The target is a bacterial neutral zinc metallopeptidase, or possibly one domain of it. Its site is a mostly helical, largely hydrophobic surface, approached here by a 65-residue minibinder.

Target sequence: MLYVSPMDDAGQPPRFAPTREDIESLALAALSRLPEPFRSHLSNVVLFVEEFADPQVLKEMEIDDPFGLTGLYTGRPVGEAAQTGDLPPTVHLFRRPLLDEWVETGVPLDMLITHVVVHEIGHHFGLSDIDMHVLEDMVTL

Starting binder: SLSRRERAELVERALEHAMNLDWKGAEREIRRNVDDPEEREEVRKLVRANLAAIIMGRPYNFLLQ

The two are predicted to dock like this:
Amino acid sequence: MLYVSPMDDAGQPPRFAPTREDIESLALAALSRLPEPFRSHLSNVVLFVEEFADPQVLKEMEIDDPFGLTGLYTGRPVGEAAQTGDLPPTVHLFRRPLLDEWVETGVPLDMLITHVVVHEIGHHFGLSDIDMHVLEDMVTL
Amino acid sequence: SLSRRERAELVERALEHAMNLDWKGAEREIRRNVDDPEEREEVRKLVRANLAAIIMGRPYNFLLQ
Repeated sequence: MLYVSPMDDAGQPPRFAPTREDIESLALAALSRLPEPFRSHLSNVVLFVEEFADPQVLKEMEIDDPFGLTGLYTGRPVGEAAQTGDLPPTVHLFRRPLLDEWVETGVPLDMLITHVVVHEIGHHFGLSDIDMHVLEDMVTL
Repeated sequence: SLSRRERAELVERALEHAMNLDWKGAEREIRRNVDDPEEREEVRKLVRANLAAIIMGRPYNFLLQ
């Protein structure tokens, strides 16, 4: 089902913007629709929804506008040995940039979240941004 | 060099490895069947493209590449 702003006409005020929990639920639903064997390899991946990326992250990525980063995968690349104490592989979703893009483009929110989260999961499986963008150029929609 | 069908079959085997977080296995399949470095890289590109297509839910016909 496409996500729209929750409406509750039972006398509760409507929410004007999706919450971090709403985004988390949409992202988890998107991951649950991935086919096997992909789903079986996500059990240790953490999903973390934040308002914006940390300024240090934005600086390291040379991103001037905090609205310019909607998602990020962090963790060891596929094929590297895990070490004791390593943080788990994590997909970060950034709520304010996502909502800004949602309002600007008019794409249904669940479709936008699906695209962003599966893109970041591509990195978990060893794909670069270029690997994932080639499909759009080759398909010529 | 591999025939188109042999290449497609190799891509399928390597892709199965990559889908399971096993790029070492995918690379082993490629090296066992292809000696030419440029041909190896073409196969790697096809594996990555098919993996991306499946993850992102987009059709991709690796038999035509």

Initially, the binder's first and third helices meet at target Phe38, while binder Arg48 forms a salt bridge with target Asp131. All structures and binding outcomes here are computed predictions, not measurements. Each variant mutates the incumbent, the best binder so far, and its mutations are carried forward only if it wins.

Does Ala18→Gly + Met19→Trp + Arg48→Met compromise recognition of the target?

Result: Yes, predicted recognition is severely compromised. The variant cannot be placed reliably, so its contacts are unknown. Methionine cannot keep the salt bridge, tryptophan may crowd target Pro37 and Phe38, and glycine may loosen the first helix.

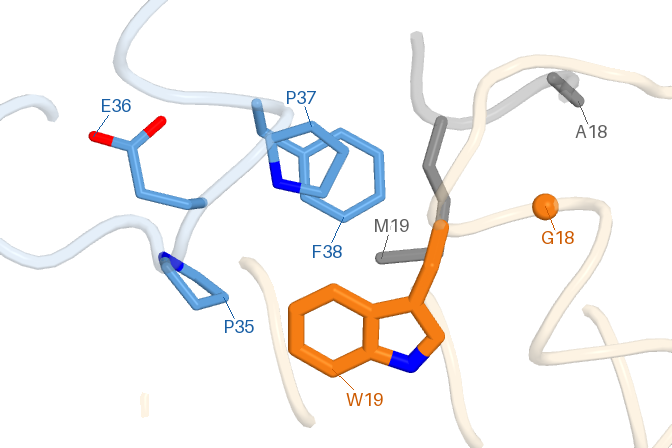
Met19→Trp + Ala18→Gly near target Pro37 and Phe38, with old side chains gray, new ones orange and target residues blue. In every panel, a dashed line is a polar contact in that particular model; some don't hold up in repeat predictions, and the text doesn't count them.

Does Met19→Glu + Asn20→Ala + Ile54→Ala favour binding or disfavour it?

Result: It disfavours predicted binding. Binder Ala20 loses the hydrogen bond to target His41. Binder Glu19 and Ala54 still reach target Phe38, but a carboxylate and a lone methyl probably suit that ring less well.

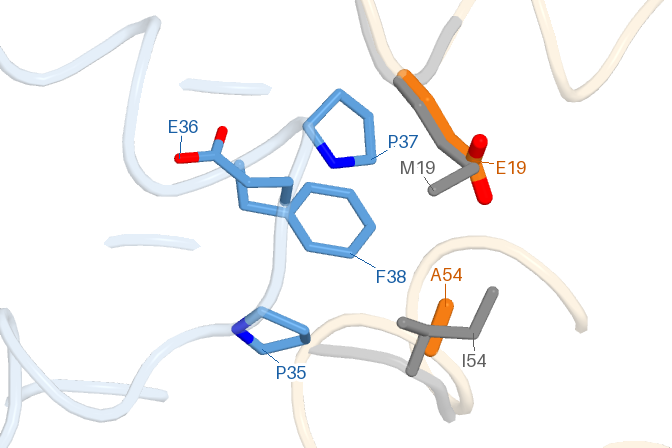
Met19→Glu + Ile54→Ala beside target Pro37 and Phe38.

Is binding better after Leu21→Gly + Asn61→Gly, or not?

Result: Better, yes, by prediction, and this becomes the incumbent. Binder Leu21 lies against target His41, His124 and Phe125, whereas glycine only grazes the surface, and binder position 61 has no lasting contact either way. The contacts do not explain the gain; perhaps glycine relaxes the loops.

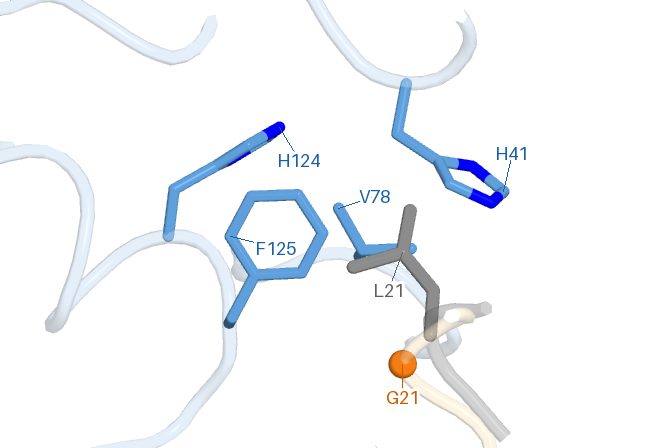
Leu21→Gly among target His41, Val78, His124 and Phe125.

What is your instinct: does Arg58→Tyr + Tyr60→Phe hold the target more firmly than the incumbent does?

Result: Yes, more firmly in the model, and both mutations stay. Binder position 58 leaves target Leu135 for Arg33, Leu34 and Pro35. Binder position 60, previously unengaged, meets target Met111, Thr114 and His115. Shedding a hydroxyl may make that ring easier to bury, though neither mutation can claim the credit alone.

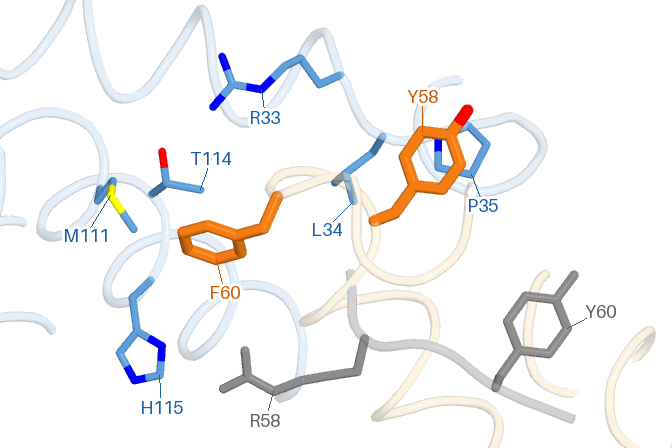
Arg58→Tyr + Tyr60→Phe near target Leu34, Pro35, Met111 and His115, with the old binder overlaid on the new pose.

Should Ala18→Tyr + Met56→Tyr be avoided?

Result: Yes, predicted binding drops sharply, and no dependable pose emerges. In the incumbent, Ala18 skims target Phe125, and Met56 nestles among target Val118, His119 and Met132. Rigid rings may not fit these spaces.

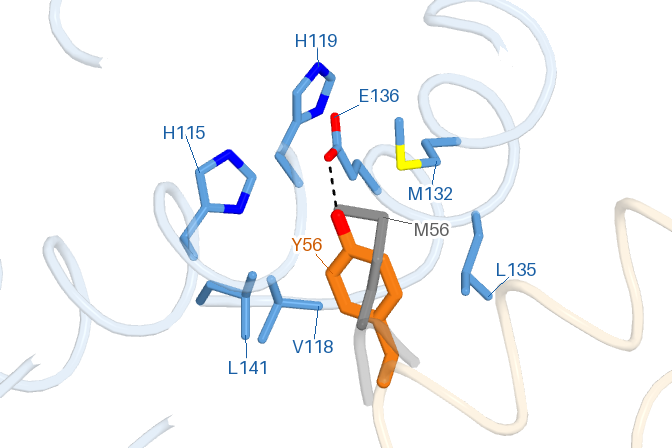
Met56→Tyr among target Val118, His119 and Met132.

If Asn20→Asp + Met56→Tyr were made, would binding suffer?

Result: Yes, modelled binding would suffer badly. Binder Asp20 keeps the hydrogen bond to target His41 but leaves Pro37. Binder Tyr56 trades target His119 and Met132 for His115 and Leu135. Its second appearance in a large loss makes this tyrosine suspect, without isolating it.

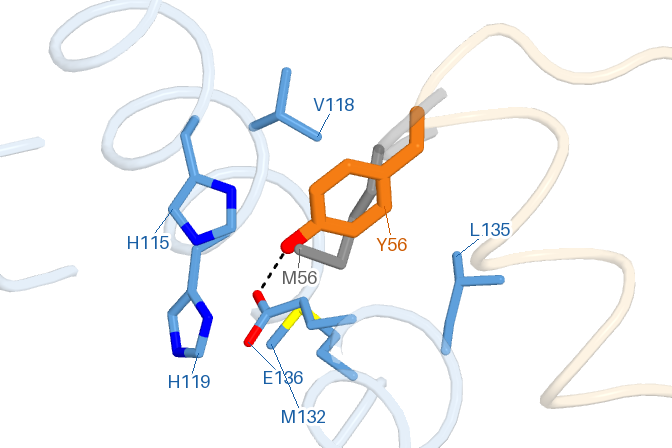
Met56→Tyr with target His115, Val118, Met132 and Leu135.

Does Gly21→Leu + Tyr58→Arg + Phe60→Tyr compromise recognition?

Result: Yes, computed recognition is heavily compromised. Binder Leu21 regains target His41, but binder Arg58 shifts to target Met138 and Val139, and binder Tyr60 disengages. This variant is simply the starting binder with Gly61, so that glycine alone cannot account for the earlier gains.

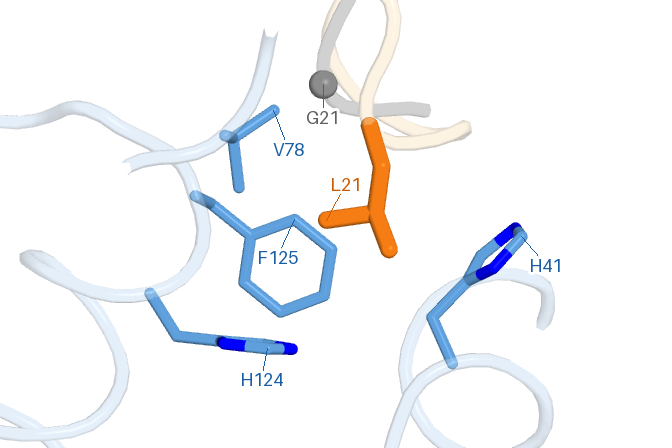
Gly21→Leu beside target His41, Val78 and Phe125.

Does Met19→Arg + Ala49→Val + Ile55→Val favour binding or disfavour it?

Result: It strongly disfavours predicted binding, leaving no trustworthy pose. Arginine brings charge to a position facing target Pro37 and Phe38. Valine shortens binder position 55, which spans target Phe38, Gly122 and Phe125, and may support the helix less well than binder Ala49 does.

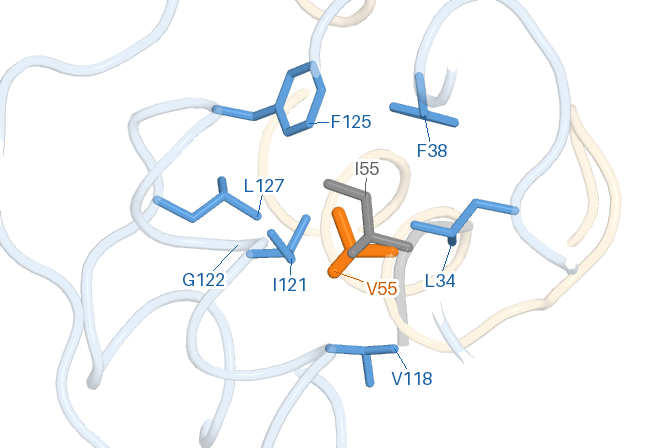
Ile55→Val near target Phe38, Gly122 and Phe125, with the variant overlaid on the earlier pose.

Is binding better after Trp23→Tyr + Ile54→Glu, or not?

Result: Not better; it is predicted to be far worse, with the binder's placement uncertain. Tyrosine may miss the hydrogen bond from binder Trp23 to the backbone of target Phe125, and burying glutamate against target Phe38 is probably costly.

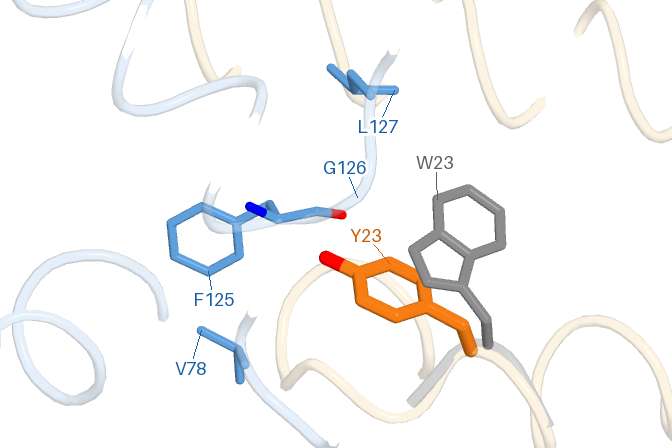
Trp23→Tyr near target Val78 and Phe125, with the variant overlaid on the earlier pose.

Would you expect Met19→Tyr + Leu51→Tyr + Ile55→Tyr to hold the target more firmly than the incumbent does?

Result: No, far less firmly in the model, which finds no convincing arrangement. All three original side chains converge on target Phe38, so three bulky rings plausibly overfill that space.

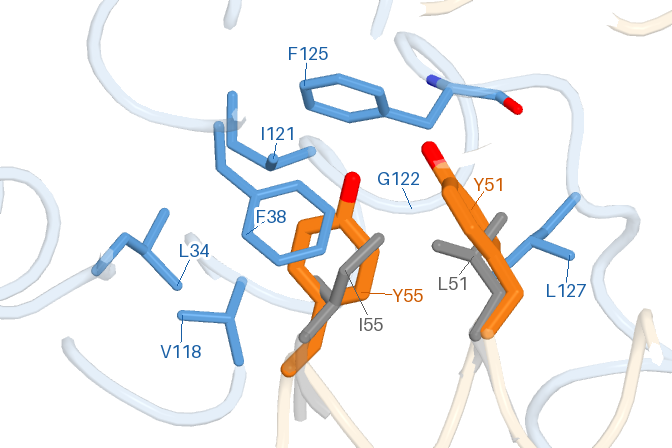
Ile55→Tyr + Leu51→Tyr near target Phe38, Phe125 and Leu127, with the variant overlaid on the earlier pose.

Should Ile55→Val + Gln65→Ile be avoided?

Result: Yes, expected binding falls steeply. Binder Val55 keeps target Phe38 and finds Ile121, but loses Gly122 and Phe125. Binder Tyr58 gains target Leu135 and Glu136, suggesting a shifted fit. Since binder position 65 stays unengaged, the shorter valine is the likelier cause.

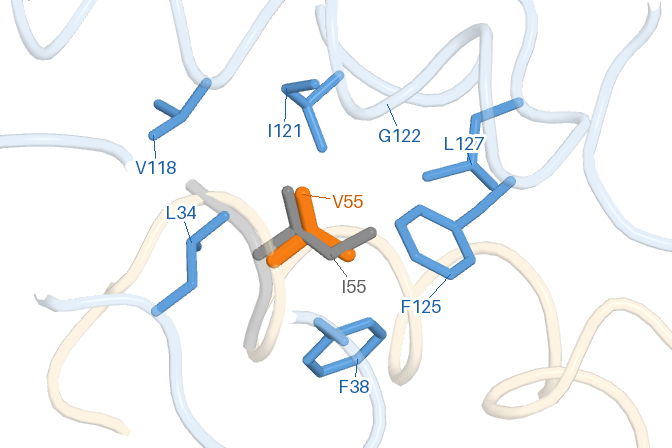
Ile55→Val among target Phe38, Ile121, Gly122 and Phe125.

If Trp23→Ile + Arg48→Asn + Tyr58→Ile were made, would binding suffer?

Result: Yes, predicted binding would suffer greatly. Binder Ile23 still touches target Phe125, but its side chain cannot form a hydrogen bond. Binder Asn48 stays beside target Asp131 without the charge for a salt bridge, and binder Ile58 has no steady partner. Any of these losses could contribute.

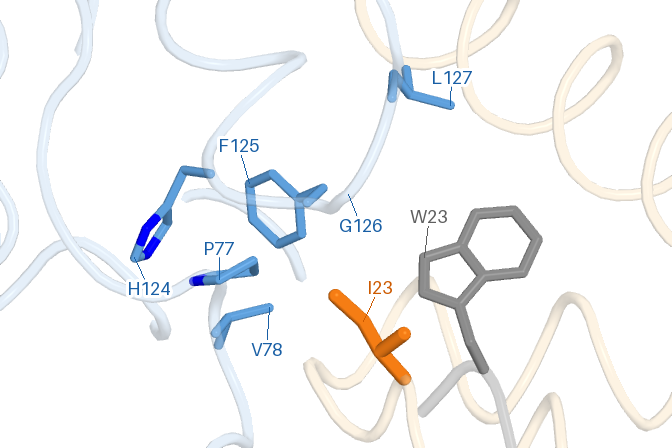
Trp23→Ile beside target Val78 and Phe125.

Does Ala52→Leu + Ile55→Met + Pro59→Val compromise recognition?

Result: No, predicted recognition improves greatly, and this variant becomes the incumbent. Binder Leu52 settles against target Leu127, Met132 and Leu135, a patch that alanine only brushes. Binder Met55 keeps target Phe38 and Phe125 while exchanging Gly122 for Leu34. Binder Val59 retains proline's contacts and adds target Ala30.

Elsewhere, binder Met56 releases target Met132, while binder Gln65 gains target Pro35 and hydrogen bonds to target Arg39 and the Arg33 backbone. Fuller hydrophobic packing and a helix freed of proline may both help, but their shares cannot be separated.

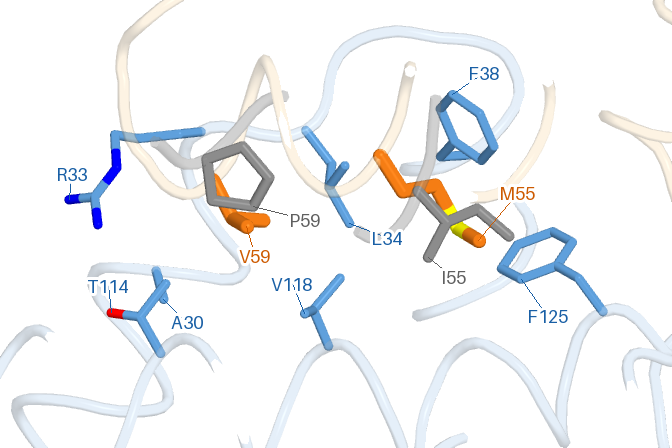
Ile55→Met + Pro59→Val among target Ala30, Leu34, Phe38 and Phe125.

Does Asn20→His + Tyr58→Ile + Phe60→His favour binding or disfavour it?

Result: It strongly disfavours computed binding. Binder His20 preserves asparagine's contacts, so the trouble probably lies elsewhere. Binder Ile58 loses target Leu34, the more polar binder His60 merely grazes target Met111, and binder Gln65 loses its hydrogen bonds.

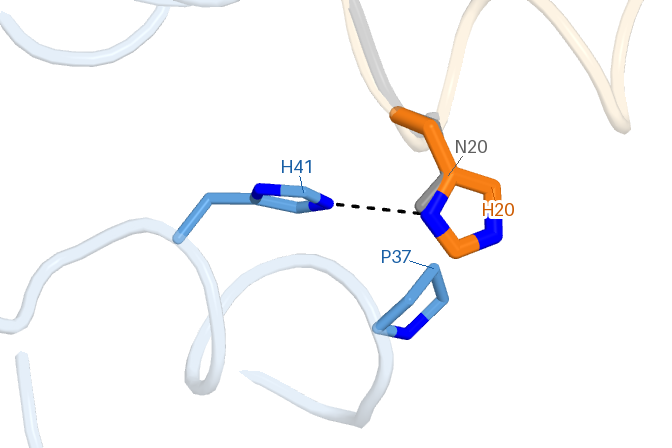
Asn20→His beside target Pro37 and His41.

Is binding better after Met19→Gln + Tyr58→Trp, or not?

Result: No, the prediction is worse. Binder Gln19 still meets target Pro37 and Phe38, though with a polar amide. Binder Trp58 keeps target Pro35 but loses Leu34, and binder Gln65 again lets go. A larger ring does not guarantee more contact.

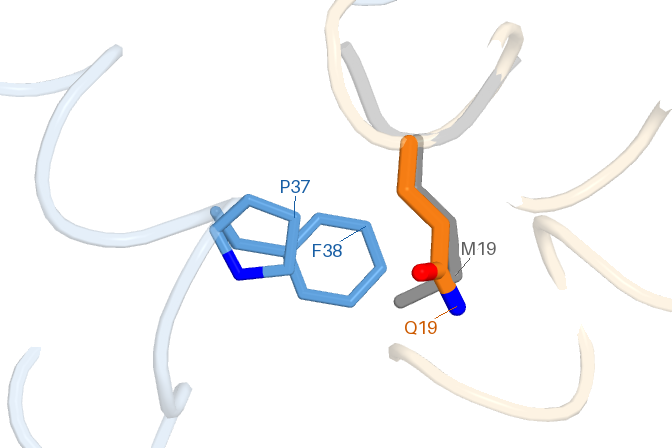
Met19→Gln beside target Pro37 and Phe38.

In your view, does Gly61→Ala + Gln65→Arg hold the target more firmly than the incumbent does?

Result: No, much less firmly, by prediction. Neither new residue keeps a steady contact, so glutamine's hydrogen bonds vanish, and binder Met55 also loses target Phe125. Target Arg33 and Arg39 may repel the new arginine, or alanine may redirect the binder's tail.

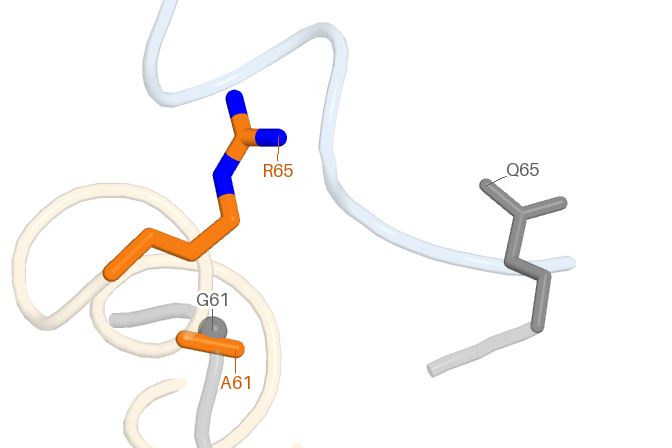
Gln65→Arg + Gly61→Ala, with the old binder overlaid on the new pose and no target residue near enough to draw.

The best design, predicted to bind far better than the start, carries Leu21→Gly + Ala52→Leu + Ile55→Met + Arg58→Tyr + Pro59→Val + Tyr60→Phe + Asn61→Gly.

Final binder: SLSRRERAELVERALEHAMNGDWKGAEREIRRNVDDPEEREEVRKLVRANLLAIMMGYVFGFLLQ

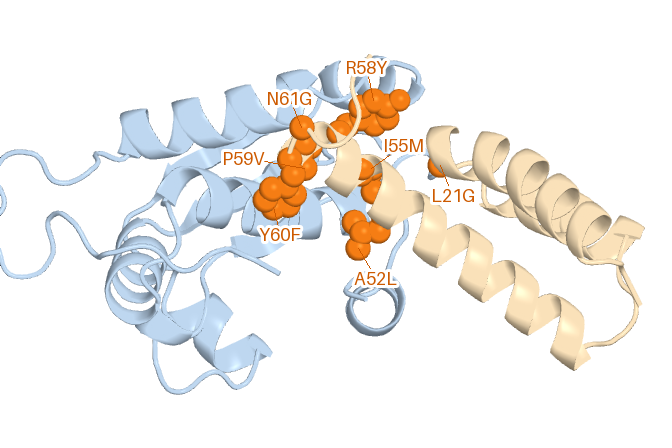
The whole final complex, with the target pale blue, the binder pale orange and side chains that differ from the start as orange spheres.

For this target, the predictions favour a broad hydrophobic face carried mainly by the binder's third helix. Aliphatic side chains, binder Met19, Leu51, Ile54 and Met55, surround target Phe38. Binder Leu52 covers target Leu127, Met132 and Leu135, while binder Met56 and Val59 meet target Val118. Aromatic rings suit the helix's end, with binder Tyr58 on target Leu34 and Pro35, and binder Phe60 on target Met111, Thr114 and His115.

The favoured polar links join binder Asn20 to target His41, binder Trp23 to the backbone of target Phe125, binder Arg48 to target Asp131, and binder Gln65 to target Arg33 and Arg39. Glycines occupy binder loop positions 21 and 61.

Because mutations always come in groups here, advice on single positions remains inference. Still, the predictions argue against charge or bulky rings around target Phe38, valine at binder position 55, tyrosine at 56, isoleucine at 58, more polar rings at 60, and replacements that break the polar links.